Target, a WXG100 family type VII secretion target from Actinokineospora: MVDFRVDPAHLDHVVAEIVRFDTTFETALDDADKRVNQLHASWSGDAADRQRAAHEEWKRGAEKMREALATMREIAKTASGNYTDAAAANAKMWEHLR

Starting antibody Fv, numbered sequentially along each chain: VH: DVQLQESGPSLVKPSQTLSLTCSVTGDSVSSGFWSWIRKFPGNRLEYMGYVYFEGNTYYNPSLKSRISITRDTSKNQYYLDLNSVTTEDTATYYCANLLKFYWGQGTLVTVSA VL: DIVLTQSPATLSVTPGNSVSLSCRASQSVLRYLHWYQQKSHESPRLLIKYADILESGIPSRFRGRGRGTRFRLSINSVETEDFGMYFCQQGLYQPYTFGGGTKLEIK

This is the structural model for those sequences.
């Protein structure tokens, strides 16, 4: 078993990368919504109704993704905080030995 | 059908520790993010922090080292300890899970001599 | 910390009329903005999650919209049970924060 020592600054970078991905994800969803809404401004009938229903199902999947991304951010946040606290405690210990 | 219920004293003296319990039914405190939120007189809400799987925590920096959130998975409960309280800690305290949008009923805690 | 500014502080409305409540964030929260209703002596009740998703069991007269830094909650044809406090809450950055609230009261 490999014992990995994780740099707290690396974990903060992971949190930032998750937010960057989330930003890209939301932008893509907004662009898709705009294009779908423009299409349905002049499109009607059974085929249009079925496409609209499929788009709503995709939006429900996006809700699940937001829940997962929030979970991932909080897990990374607690890991980063724990390492930062340990680093501060070690620094105080060294100050006392000087 | 998830329920969160706060319990504990409604009156605490300054400099003492405020201690509250959240009892959870319908879901398990062994997974997820279980938090405390308080509402001050005047309707200002403050997110205090949470405890997560295996006991990892996040605390609002505004509370610094005064706050401790712990859990007991065998009782399906989690706890708030807030040290060295002052009258400015008077508030209604809620247990909550904001990722699943669960809220308790709230309990008013008054800090007074 | 992300500051959420709600306006107006108070809305007086006659039942049957429609209203719109504003929430502005000091920096982008993407779509991680949620709306709650809270009546006296009750816990907050979730109305809208992720800016525009209606929570199950909430009447369709409630609608949320917005993203980034500007959000609105609309209530079509306000009913007497809608009076109370309304809060927005951001869930992107810790610590999570809440708006100061808008009181919806009968005119």
């Amino acid at each position: 078993m490999v014992d990995f020592r994780v740099d707290p600054a690396h974990l903060d970078h992971v949190v930032a990368e998750i937010v960057r991905f989330d930003t890209t994800f939301e932008t893509a969803l907004d662009d898709a919504d705009k294009r779908v809404n423009q299409l349905h401004a002049s499109w009607s009938g059974d085929a249009a109704d079925r496409q609209r229903a499929a788009h709503e199902e995709w939006k429900r999947g996006a809700e699940k993704m937001r829940e997962a991304l929030a979970t991932m951010r909080e897990i990374a946040k607690t890991a980063s905080g724990n390492y930062t606290d340990a680093a501060a405690a070690n620094a105080k210990m060294w100050e006392h030995l000087r | 059908d998830v329920q969160l219920q706060e319990s504990g004293p409604s009156l605490v003296k300054p400099s003492q520790t405020l201690s509250l319990t959240c009892s959870v039914t319908g879901d398990s405190v062994s997974s997820g993010f279980w938090s405390w939120i308080r509402k001050f007189p005047g309707n200002r809400l403050e997110y205090m922090g949470y405890v997560y799987f295996e006991g990892n925590t996040y605390y609002n920096p505004s509370l610094k080292s005064r706050i401790s959130i712990t859990r007991d998975t065998s009782k399906n409960q989690y706890y708030l300890d807030l040290n060295s309280v002052t009258t400015e800690d008077t508030a209604t305290y809620y247990c909550a899970n904001l990722l699943k949008f669960y809220w308790g009923q709230g309990t008013l805690v008054t800090v007074s001599a | 910390d992300i500051v959420l500014t709600q306006s107006p502080a108070t809305l007086s409305v006659t039942p049957g009329n429609s209203v719109s409540l504003s929430c502005r964030a000091s920096q982008s929260v993407l779509r991680y903005l949620h709306w709650y209703q809270q009546k006296s002596h009750e816990s907050p009740r979730l109305l809208i999650k992720y800016a525009d998703i209606l929570e199950s069991g909430i009447p369709s007269r409630f609608r949320g919209r917005g993203r980034g830094t500007r959000f609105r909650l609309s209530i079509n044809s306000v009913e007497t049970e809608d009076f109370g406090m309304y809060f927005c809450q951001q869930g992107l950055y810790q610590p999570y924060t809440f708006g100061g609230g808008t009181k919806l009261e009968i005119k």

Binding was never measured; all structures and outcomes here are computed predictions.

## Variant 1

Heavy-chain F33S was paired with light-chain G91Y. F33 had packed against target T71 and E74, while the G91 backbone hydrogen-bonded to target R73. Our model suggested that the pair enhanced recognition of the target, and it became the current lead.

Both new side chains hydrogen-bonded to target E74, and Y91 also covered target A70 while keeping its backbone bond. Heavy-chain Y50 and light-chain Q94 gave up their bonds to the E74 side chain. The new hydroxyls may have suited that carboxylate better, though neither substitution was tested alone.

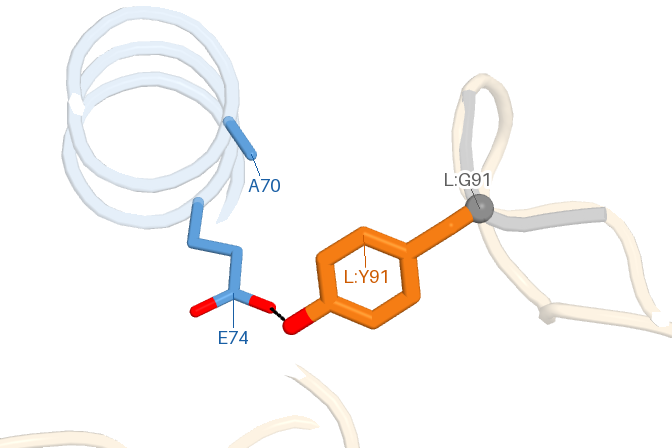
Light-chain G91Y, with the old residue in gray, the new one in orange, and target A70 and E74 in blue. Here and below, any dashes link polar atoms that lie close in one sampled model; the discussion ignores those that don't recur across predictions.

## Variant 2

Heavy-chain Y50K replaced a tyrosine contacting target E74 and T78, and light-chain Q94W a glutamine resting against target K77. In our computational screen, the pair was predicted to weaken binding greatly, and it was dropped.

No reliable pose emerged. Losing the heavy-chain ring or adding a bulky tryptophan may have disrupted the fit around target E74.

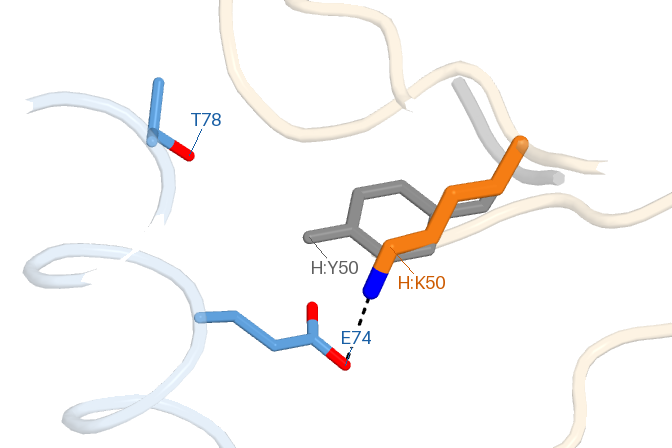
Heavy-chain Y50K beside target E74 and T78.

## Variant 3

Heavy-chain S33T/Y52N/L99R changed residues that had, respectively, hydrogen-bonded to target E74 and packed against target I75 and E67. Here the substitutions sharply lowered predicted binding and were not kept.

The antibody could not be placed with confidence. Arginine could in principle pair with target E67, but its length, or threonine's extra methyl, may have crowded the interface.

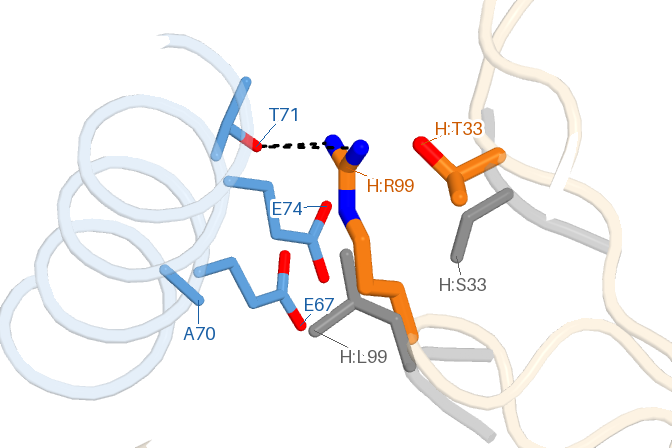
Heavy-chain S33T/L99R with target E67, A70, T71 and E74.

## Variant 4

Heavy-chain L99F accompanied light-chain R31K/L92F. L99 had touched target E67, R31 had formed salt bridges with target E26 and D30, and L92 had held target R73 through packing and a backbone hydrogen bond. Against the target, this form was predicted to perform far worse than the current lead, which was retained.

Its binding position was uncertain. One possibility is that a rigid phenylalanine did not fit where a leucine had.

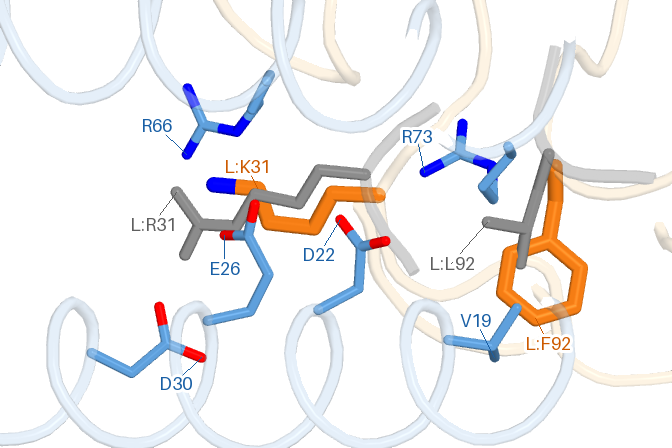
Light-chain R31K/L92F, overlaid on the current lead's pose, near target E26, D30, R66 and R73.

## Variant 5

Heavy-chain V29I, at a position without steady target contact, was combined with light-chain R31K/L92Q. R31 had bridged to target E26 and D30, and L92 had lain against target R73. Against the current lead, the combination likely won on predicted binding, and it was carried forward.

Q92 kept the backbone bond to target R73 and added a side-chain hydrogen bond. K31 lost both salt bridges but packed against target E26 and R66, still near the latter's like charge. A polar partner for R73 plausibly helped, although credit cannot be assigned. Because R31K also appeared in variant 4, the phenylalanines became the likelier problem there.

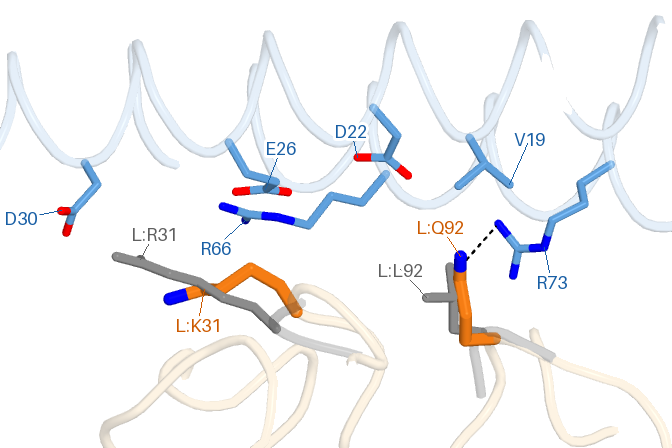
Light-chain R31K/L92Q among target E26, D30, R66 and R73.

## Variant 6

Heavy-chain Y50F came with light-chain I53R. The tyrosine had packed against target E74 and T78 and hydrogen-bonded to T78; the isoleucine had rested on target E63. Our model suggested that the pair hindered recognition of the target, so the current lead stood.

F50 preserved the packing without the hydrogen bond, R53 only grazed target E56, K59, R60 and E63, and heavy-chain N56 lost contact with target N82. Giving up contacts without gaining firm replacements may explain the decline.

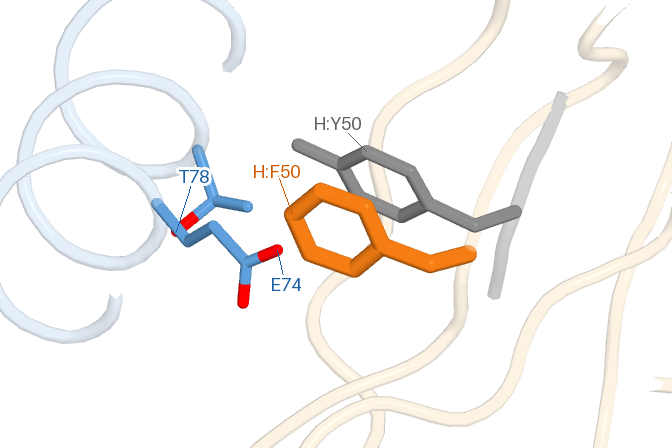
Heavy-chain Y50F next to target E74 and T78.

## Variant 7

Heavy-chain L99E was joined by light-chain Y91N/Y96V. L99 had packed against target E67, both tyrosines had hydrogen-bonded to target E74, and Y91 had also contacted target A70 and R73. In our computational screen, the set was predicted to weaken binding severely and was discarded.

There was no dependable pose to inspect. Removing two partners of E74 while placing a negative charge near E67 probably suited this acidic patch poorly.

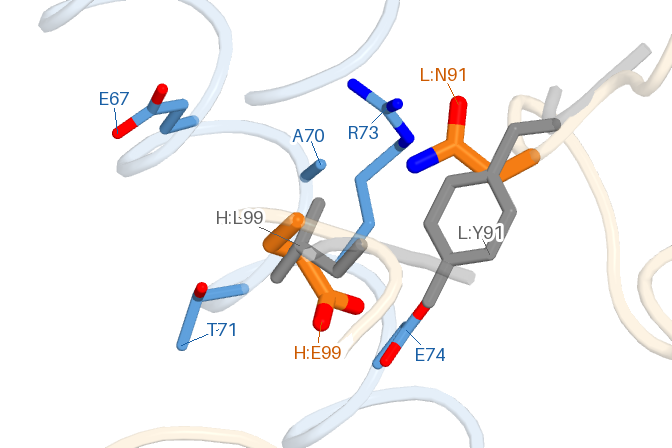
Light-chain Y91N and heavy-chain L99E with target E67, A70, T71, R73 and E74.

## Variant 8

Light-chain I53D/Q92W/Q94Y altered residues that had contacted target E63, R73 and K77, respectively. Here the substitutions lowered modelled binding by a wide margin and were set aside.

The model settled on no convincing arrangement. Aspartate may have been repelled by E63, and the larger rings may have fitted badly where glutamines had been.

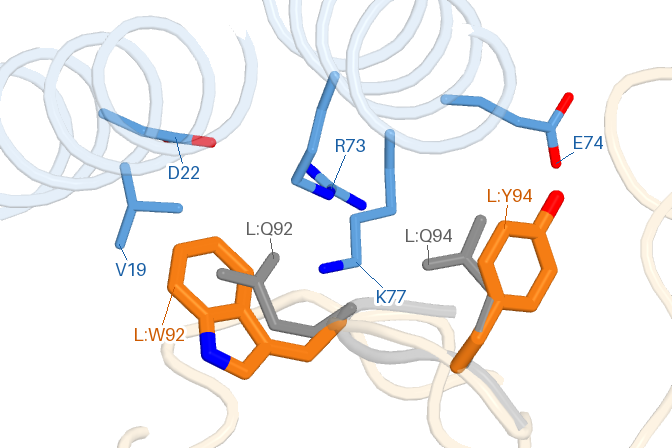
Light-chain Q92W/Q94Y, overlaid on the current lead's pose, near target R73, E74 and K77.

## Variant 9

Heavy-chain Y50F/Y52N/F53G fell within CDR-H2. Y50 had contacted target E74 and T78, Y52 had packed against target I75, and F53 had made no steady contact. Against the target, this form was predicted to perform better than the current lead and replaced it.

F50 kept the ring packing, N52 only brushed target T78, and G53 still had no steady partner. Heavy-chain L99 gained contact with target T71. These contacts do not clearly explain the gain, though smaller side chains may have let the loop settle differently.

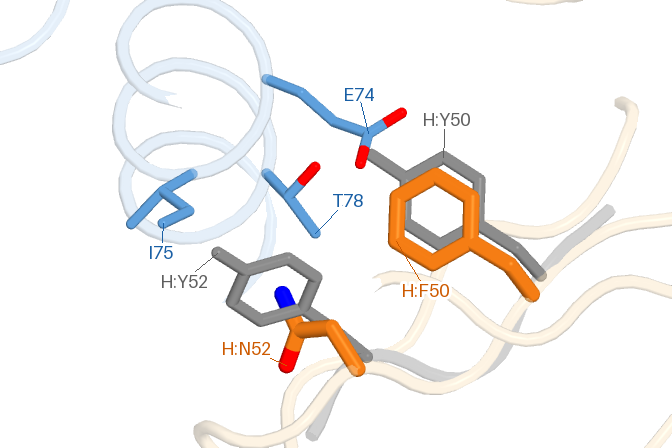
Heavy-chain Y50F/Y52N alongside target E74, I75 and T78.

## Variant 10

Heavy-chain F50I/T57N was combined with light-chain K31Y. F50 had lain against target E74 and T78, the T57 backbone had hydrogen-bonded to target N82, and K31 had touched target E26 and R66. Against the current lead, the variant likely lost heavily on predicted binding and was dropped.

Its pose could not be trusted. Isoleucine may have been a poor replacement for a flat ring, or tyrosine too bulky beside E26 and R66.

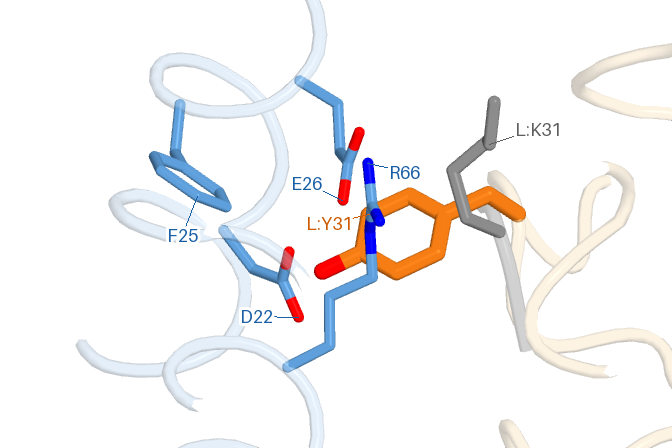
Light-chain K31Y, overlaid on the current lead's pose, with target D22, F25, E26 and R66.

## Variant 11

The substitutions were light-chain Y32H/Y50H/I53K. Y32 had packed against target D22, R66 and A70, hydrogen-bonding to D22 and the R66 backbone. Y50 had touched target E63 and R66, and I53 target E63. Our model suggested that the set strongly hindered recognition of the target, leaving the current lead in place.

H32 bonded to target E26 instead and lost R66 and A70, while light-chain K31 lost its packing. H50 retained its contacts, and K53 formed a salt bridge with E63. Histidine was probably too short to link the two target helices as Y32 had.

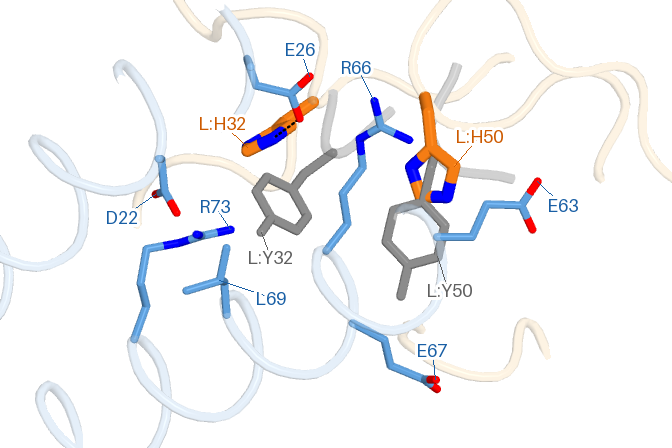
Light-chain Y32H/Y50H among target D22, E26, E63 and R66.

## Variant 12

Heavy-chain N56D accompanied light-chain L30V/Y50K. N56 had touched target N82, L30 target D22 and T23, and Y50 target E63 and R66. In our computational screen, the combination was predicted to weaken binding substantially and was not kept.

D56 had no steady contact, and V30 merely skimmed target V19. K50 formed salt bridges with target D22 and E26 but sat near positively charged target R66, and light-chain K31 lost its contacts. The new bridges and some added packing elsewhere apparently could not offset these losses.

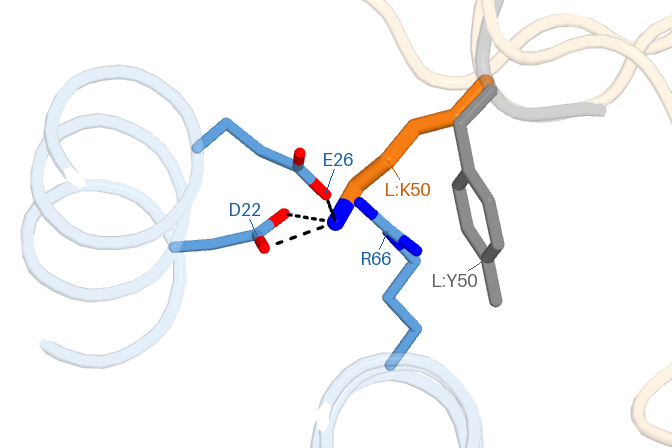
Light-chain Y50K, with the current lead overlaid on the variant's pose, near target D22, E26 and R66.

## Variant 13

Light-chain Y91E/Y96R replaced two tyrosines that had hydrogen-bonded to target E74, with Y91 also packing against it and target A70. Here the pair steeply lowered predicted binding and was discarded.

R96 formed a salt bridge with E74. E91 kept the backbone bond to target R73 but lost the ring's packing and brought a like charge close to E74. Light-chain Y32 also lost its hold on A70 and the target R66 backbone. Repulsion and lost packing probably outweighed the new bridge.

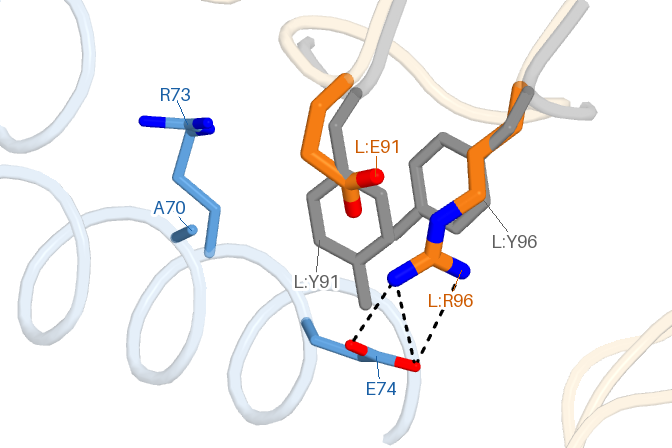
Light-chain Y91E/Y96R beside target A70, R73 and E74.

## Variant 14

Light-chain I53R/Y93E changed an isoleucine resting on target E63 and a tyrosine with no steady contact. Against the target, this form was predicted to perform about on a par with the current lead, which was retained.

R53 this time formed a salt bridge with E63, but lay near target K59; E93 gained no partner. Light-chain Q92 lost its side-chain bond to target R73, and heavy-chain N56 left target N82. Gains and losses may have roughly cancelled.

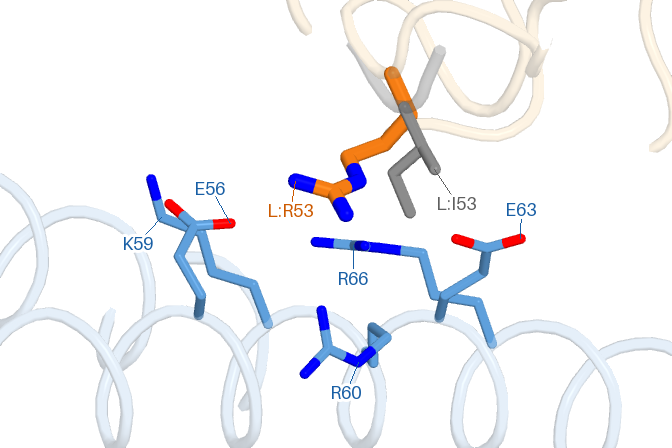
Light-chain I53R with target E56, K59, R60, E63 and R66.

## Variant 15

Heavy-chain F50Y was paired with light-chain I53P. F50 had packed against target E74 and T78, and I53 against target E63. Against the current lead, the pair likely lost by a large margin on predicted binding and was set aside.

The pose shifted. The restored tyrosine hydrogen-bonded to T78, but P53 made no steady contact, and heavy-chain N56 and L99 lost target N82 and T71, respectively. Since earlier leads had tolerated this tyrosine, backbone distortion by proline seems the likelier cause.

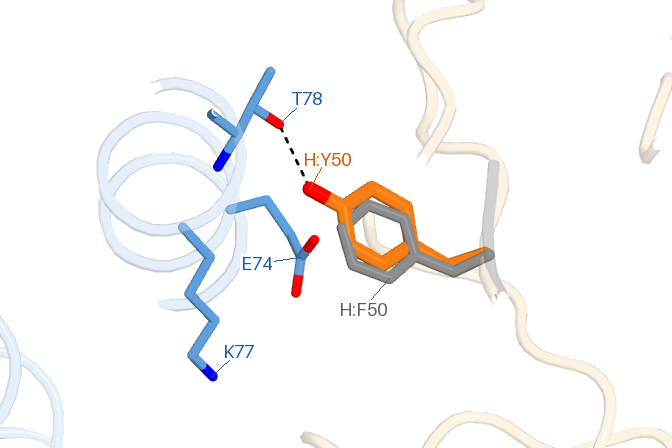
Heavy-chain F50Y, with the current lead overlaid on the variant's pose, near target E74, K77 and T78.

## Variant 16

Heavy-chain T57S came with light-chain L30R. The T57 backbone had hydrogen-bonded to target N82, and L30 had packed against target D22 and T23. Our model suggested that the pair hindered recognition of the target, and it was not adopted.

R30 kept that packing, reached target V19 and hydrogen-bonded to T23. However, S57 made only glancing contact with target T78 and N82, and light-chain Q92 lost its side-chain bond to target R73. The lost hydrogen bonds may have mattered more than arginine's additions.

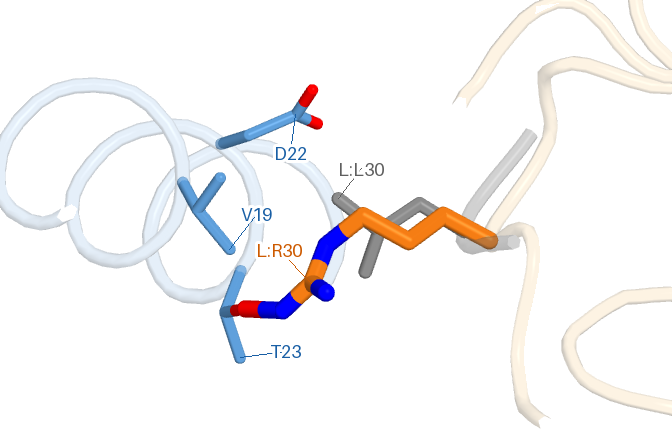
Light-chain L30R beside target V19, D22 and T23.

## Final design

The best design overall was variant 9, carrying heavy-chain V29I/F33S/Y50F/Y52N/F53G and light-chain R31K/G91Y/L92Q. It was predicted to bind far better than the start, with a confidently modelled interface.

Final sequence: VH: DVQLQESGPSLVKPSQTLSLTCSVTGDSISSGSWSWIRKFPGNRLEYMGFVNGEGNTYYNPSLKSRISITRDTSKNQYYLDLNSVTTEDTATYYCANLLKFYWGQGTLVTVSA VL: DIVLTQSPATLSVTPGNSVSLSCRASQSVLKYLHWYQQKSHESPRLLIKYADILESGIPSRFRGRGRGTRFRLSINSVETEDFGMYFCQQYQYQPYTFGGGTKLEIK

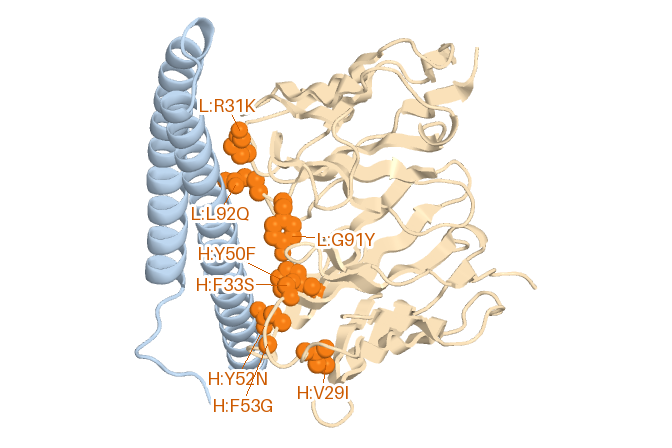
The final complex, with the target in pale blue, the antibody in pale orange, and side chains differing from the start as orange spheres.

The predictions favored surrounding target E74 with neutral hydroxyl groups from heavy-chain S33 and light-chain Y91 and Y96, plus an aromatic ring at heavy-chain 50 against target E74 and T78. Target R73 was held by the backbones of light-chain 91 and 92 and the Q92 amide. Tyrosines were favored at light-chain 32, linking target D22 and R66, and at light-chain 50, against target E63 and R66. Heavy-chain L99 supplied aliphatic packing on target E67 and T71, while polar heavy-chain N56 and T57 engaged target N82.

Because substitutions always came in groups, the cautions are inferences. The predictions disfavored replacing interface rings with charged or shorter side chains, adding acids near target E67 or E74, placing large aromatics at light-chain 92 or 94 or heavy-chain 99, and putting proline at light-chain 53. They generally favored keeping close packing and hydrogen bonds over trading them for new salt bridges.